Biochemist: Which surface does this minibinder cover on its target, a member of peptidase inhibitor family I36?

Target: MLRRSVLSAAVLAALSPAPLHAPAVGAPVAPAAPGQVCFWTGAGQHGTGWCYGPPGYRDVPDFLHDNAASFRSDVNRDVYAIDWARGTCYARLIRAYDHSDNWSWGSRIDGVADTDQGCEAG

Starting binder: MNKEITPQEMMNKFMQLLFNFQRILKELKEKGKVDYKKIAELLYKGYGELVKEIEEELKDSPDKEKLLESFKKESTRKIKEFLEVVKKAQ

A model of the two together, with the target as the first chain:
Amino acid sequence: MLRRSVLSAAVLAALSPAPLHAPAVGAPVAPAAPGQVCFWTGAGQHGTGWCYGPPGYRDVPDFLHDNAASFRSDVNRDVYAIDWARGTCYARLIRAYDHSDNWSWGSRIDGVADTDQGCEAG
Amino acid sequence: MNKEITPQEMMNKFMQLLFNFQRILKELKEKGKVDYKKIAELLYKGYGELVKEIEEELKDSPDKEKLLESFKKESTRKIKEFLEVVKKAQ
């Protein structure tokens, strides 16, 4: 009977907004994204993410330009990260289902495509 | 379900144009046939057509001028950089 602290129903304070919970500290890897290759601003799939779905070329969002620290491929085909630098482009192979938790090349990224776009390997 | 063209989609279309010219340049360099003036003429013609398409896609956008200005600033910067590479390759 006393267990019915009904006035916890005054949990009207629990009118708190939608869960404000960011992922828990040390959050697990991001959920799988079948058919896509995802990129994050932080190492180990942390920070702000964005996913590319083939086919074609996609420029990354502004927050990822030269700022992808990790990636994970959940697609069964290779894709290419593209760097456009001073009038020339470079393509970096990302193999099907590969990942990198600390991806140094991501400091160059400008876009993603399912072909090398005629860019130099690099 | 069509949606208004986004800055990313505008840049996607533009980068496709540049990638086409990157492939052309690579092939012409291998043949020793790079012609800066011709490449520049064709690139700016294609760019002008693309800008017209984007303007039409944005005709009802309250942010049309701002989006076009931002797009043109970045795209013309990339065109100039590419054309400097072409000039050095001639």

Structural biologist: It covers several strands and adjoining loops. Binder helix 1 runs across target Y57, D59, W84 and Q117, while helix 3 meets W84, R86 and G87. All structures and outcomes here come from computation, not experiment.

Biochemist: In binder helix 3, F82 rests against target W84. What does F82Y do?

Structural biologist: It is predicted to impair binding greatly. No reliable pose emerges; perhaps the added hydroxyl does not fit.

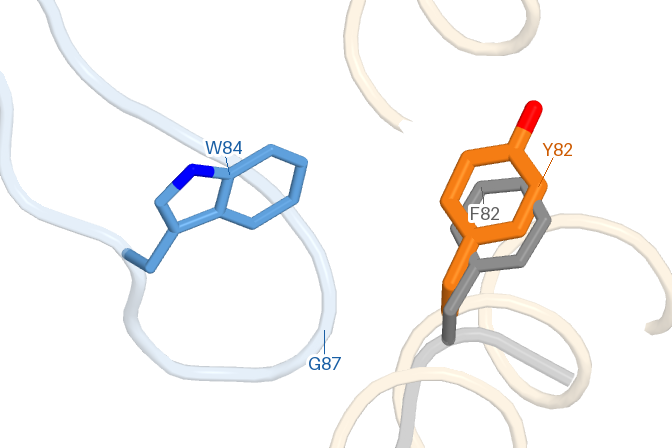
F82Y beside target W84 and G87, with the old side chain gray, the new one orange and target residues blue. Each close-up shows one of several predicted models, with close polar atoms joined by dashes; some don't hold up in repeat predictions, and the text doesn't count them.

Biochemist: What about Q8F, K78V and F82L together? Q8 hydrogen-bonds to the backbone of target D59, and the others touch W84.

Structural biologist: Predicted affinity is far lower. The pose is uncertain, and no single replacement can be blamed.

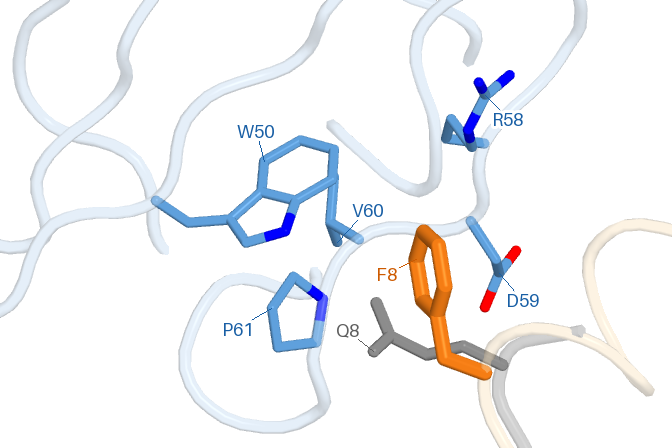
Q8F overlaid on the earlier pose, near target R58, D59 and P61.

Biochemist: In helix 1, N12 touches target R58 and hydrogen-bonds to the D59 backbone. And N12Q?

Structural biologist: That is predicted to improve binding greatly and becomes the current lead. Q12 keeps both contacts and adds a hydrogen bond to the target's Y57 backbone, probably through its longer reach.

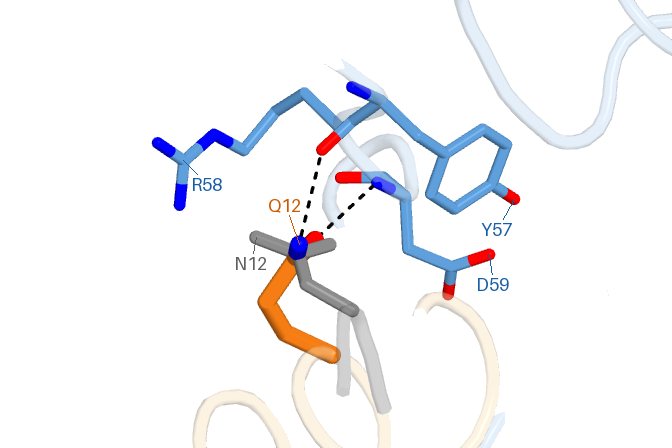
N12Q with target Y57, R58 and D59.

Biochemist: Binder M11 touches target D59 in the starting design but now lacks a steady partner. How does M11K fare?

Structural biologist: Predicted affinity is higher, so K11 joins Q12 in the current lead. It forms a salt bridge with D59, suggesting that complementary charge helps.

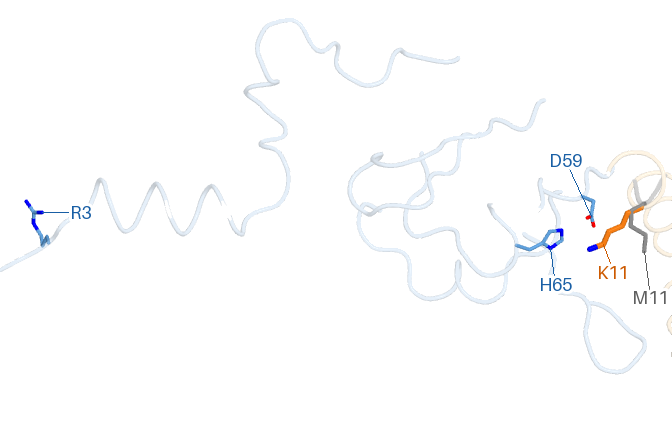
M11K with target R3, D59 and H65.

Biochemist: Binder K78 also has no stable contact now. What about K78R?

Structural biologist: Predicted binding is essentially unchanged, so K78 stays. Arginine only grazes target W84, apparently adding little.

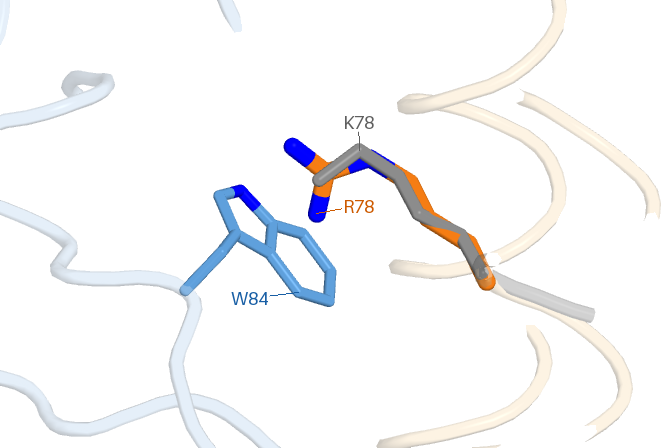
K78R beside target W84.

Biochemist: Nearby in helix 3, E81 brushes target G87. What happens with E81V?

Structural biologist: This mutant is expected to be a much weaker binder. Valine skims target R86 and G87, and binder R23 loses its backbone hydrogen bond to Q117. The local contacts do not explain so large an effect.

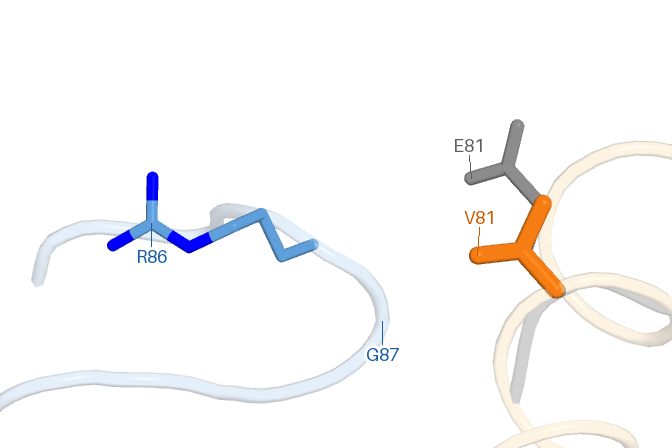
E81V near target R86 and G87, with the old binder overlaid on the new pose.

Biochemist: R23 itself lies against target Q117 and hydrogen-bonds to it, including backbone to backbone. And R23E?

Structural biologist: It is predicted to weaken binding sharply. Glutamate touches Q117 and G118 without those bonds, and binder Q22 loses its bond to target T88. The charge reversal may unsettle the fit against these loops.

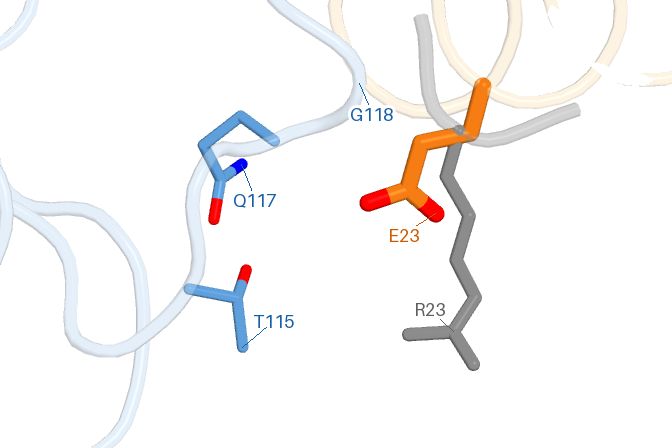
R23E with target T115, Q117 and G118.

Biochemist: Binder F19 sits among target Y57, W84, A113, Q117 and C119. What does F19S do?

Structural biologist: Predicted affinity is much lower, with no dependable pose. Small, polar serine probably leaves this largely hydrophobic patch unfilled.

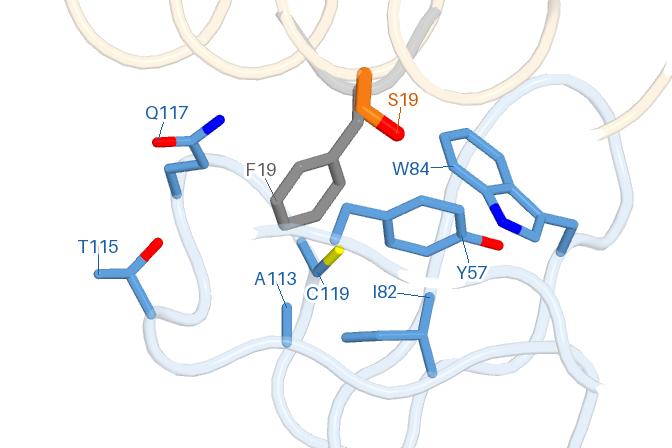
F19S overlaid on the earlier pose, among target Y57, W84, A113 and C119.

Biochemist: Binder Q22 hydrogen-bonds to target T88 and touches C89. How about Q22Y?

Structural biologist: That is predicted to impair binding severely. Tyrosine lies against W84 and C89 but loses the T88 bond, which ring packing apparently cannot replace.

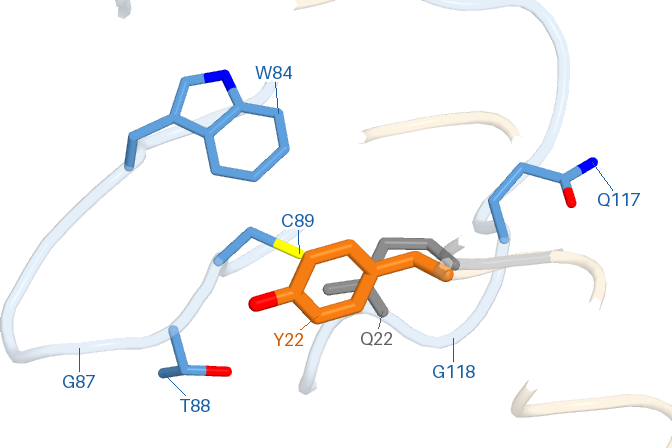
Q22Y near target W84, T88 and C89, with the old binder overlaid on the new pose.

Biochemist: Farther along helix 1, K29 just reaches target E120. And K29M?

Structural biologist: The mutant is expected to bind far more weakly. Methionine finds no steady partner, and binder R23 loses its backbone bond to Q117. Lost charge attraction may contribute, though so faint a contact is thin evidence.

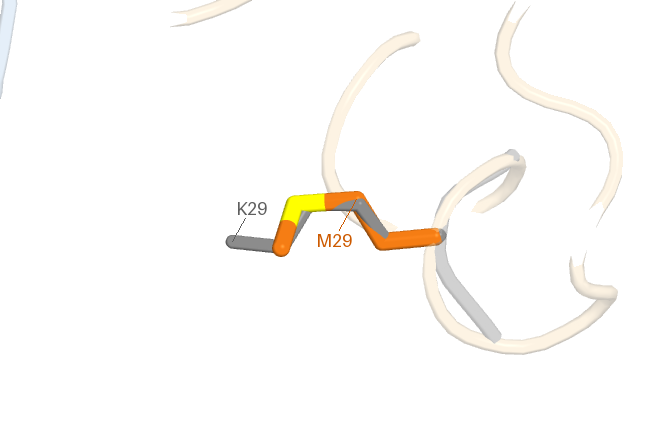
K29M with the old binder overlaid on the new pose and no target residue close enough to draw.

Biochemist: Suppose M15N, Q16E and Q22N come together. M15 touches target Y57, D59 and W84, Q16 grazes Y57, and Q22 meets T88 and C89.

Structural biologist: Predicted affinity is far lower. All three keep their partners, N15 adds a hydrogen bond to D59 and N22 touches G118, but binder K11 loses its D59 salt bridge. These contacts do not single out a cause.

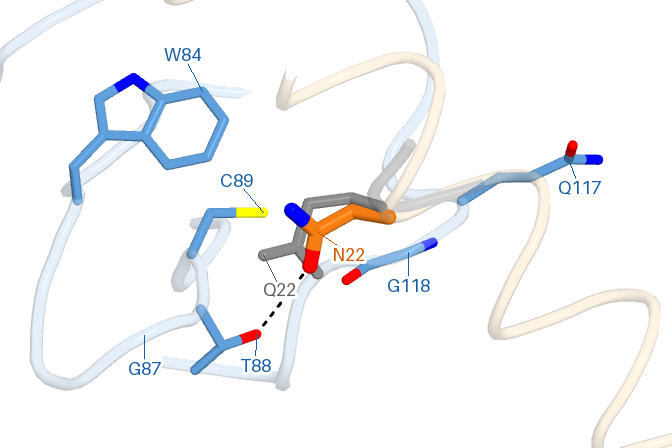
Q22N with target T88, C89 and G118.

Biochemist: Back at binder E81, with its light touch on target G87, what does E81K do?

Structural biologist: It is predicted to weaken binding greatly, leaving no trustworthy pose. Both valine and lysine remove a negative charge, which may suit nearby target R86 or stabilize the binder itself.

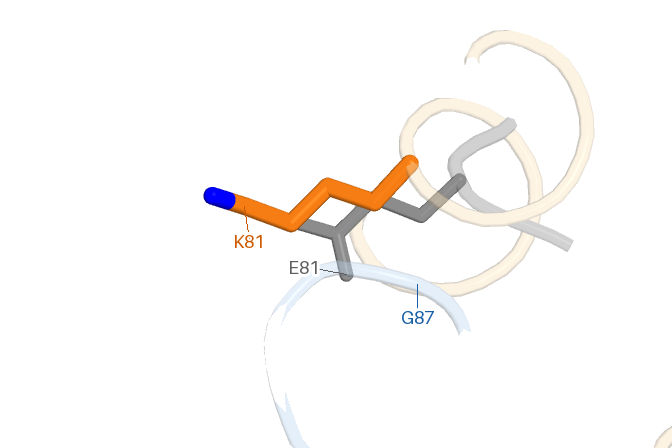
E81K beside target G87.

Biochemist: And M15K, replacing the methionine against target Y57, D59 and W84?

Structural biologist: It is expected to be a far weaker binder. Lysine keeps Y57 and forms a salt bridge with D59, but loses W84. Covering that ring may matter more than another charge pair.

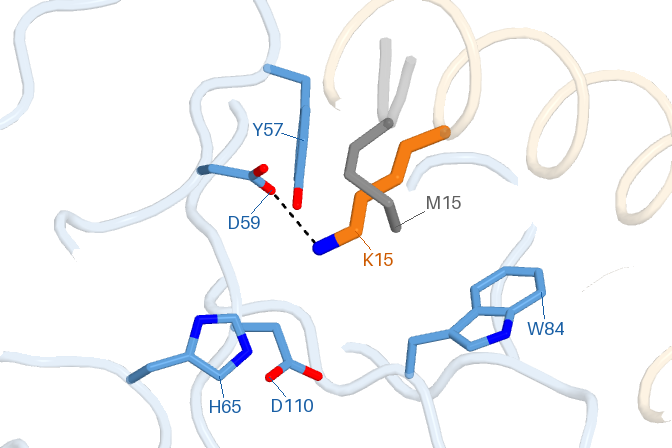
M15K with target Y57, D59 and W84.

Biochemist: What about Q8F, Q12K and F19Y? Q8 brushes target P61, Q12 bonds to the Y57 and D59 backbones, and F19 fills the patch around Y57 and W84.

Structural biologist: Together they are predicted to impair binding heavily, and the binder cannot be placed reliably. Losing the Q12 amide or burying a hydroxyl at 19 could be costly, but the effects cannot be separated.

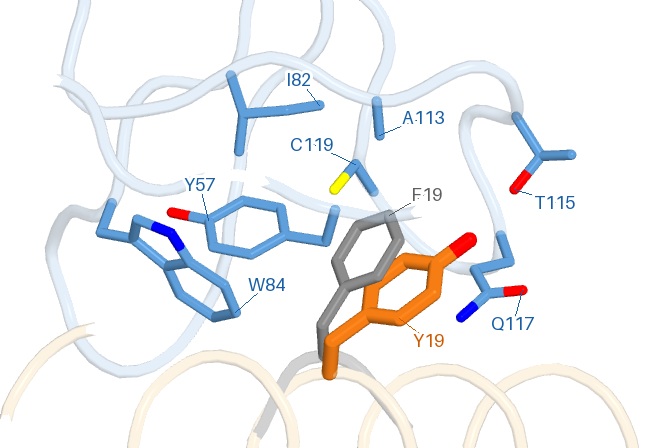
F19Y overlaid on the earlier pose, among target Y57, W84, A113 and Q117.

Biochemist: Binder N20 makes only glancing contact with target Q117. How does N20S fare?

Structural biologist: Predicted affinity is much lower. Serine has no steady contact, and the binder's Q22 bond to T88 and R23 backbone bond to Q117 disappear. Q22 bonds to the G118 backbone instead, suggesting that the helix settles differently.

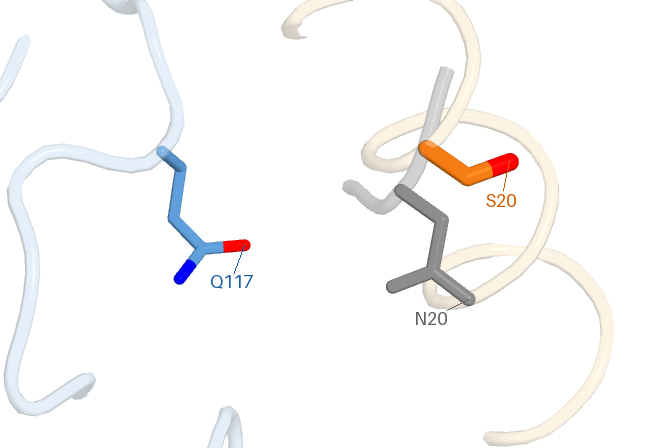
N20S beside target Q117.

Biochemist: The current lead still carries just N12Q and M11K. What if M15N, L18M and K78R are added? M15 touches target Y57, D59 and W84, L18 touches W84, and K78 has no steady partner.

Structural biologist: This mutant is predicted to strengthen binding and becomes the current lead. N15, M18 and R78 all contact W84, and N15 hydrogen-bonds to D59. Binder Q12 gains a bond to D59 and E81 one to the G87 backbone, although K11 loses its D59 salt bridge. Enclosing W84 more fully may help, but credit belongs to the combination: K78R alone is neutral, and M15N also occurs in a losing mutant.

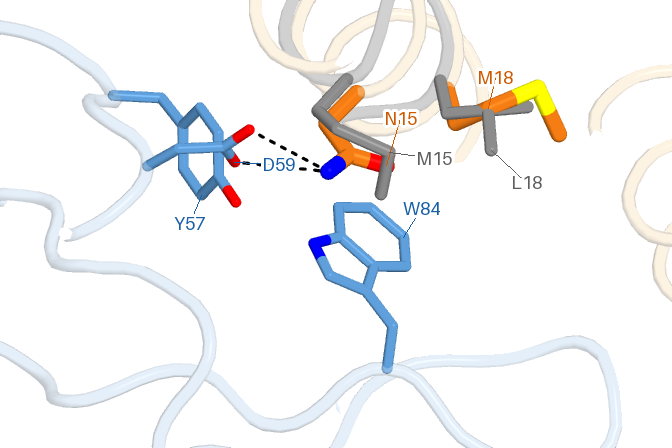
M15N and L18M with target Y57, D59 and W84.

Biochemist: Which design is best overall?

Structural biologist: That one, carrying M11K, N12Q, M15N, L18M and K78R. Its predicted affinity is far higher than the starting design's, and its interface is confidently modelled, with binder K11 now pairing with target D62.

Final binder: MNKEITPQEMKQKFNQLMFNFQRILKELKEKGKVDYKKIAELLYKGYGELVKEIEEELKDSPDKEKLLESFKKESTRRIKEFLEVVKKAQ

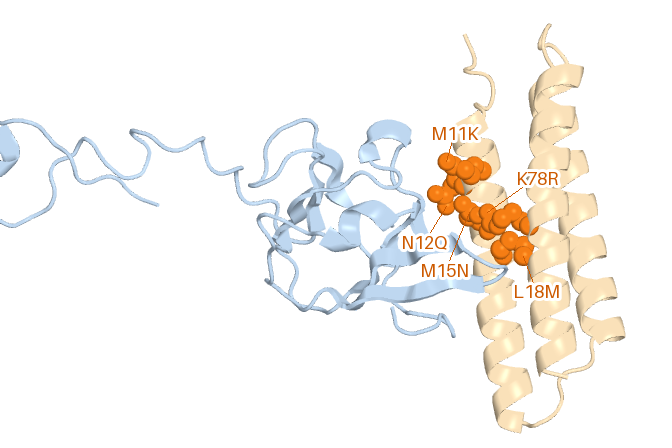
The final complex, with the target pale blue, the binder pale orange and side chains that differ from the start as orange spheres.

Biochemist: So what does this target want from a binder?

Structural biologist: The predictions favor phenylalanine at binder position 19 against target Y57 and W84, with N15, M18 and R78 together surrounding W84. Polar contacts flank this core: glutamine at 12 for the Y57 and D59 backbones, lysine at 11 for a nearby aspartate, glutamine at 22 for T88, and arginine at 23 for Q117.

They also favor keeping binder N20, K29, E81 and F82, despite their modest direct contacts. They argue against serine at 19, lysine at 15, tyrosine at 22 or 82, and reversing the charge at 23 or 81.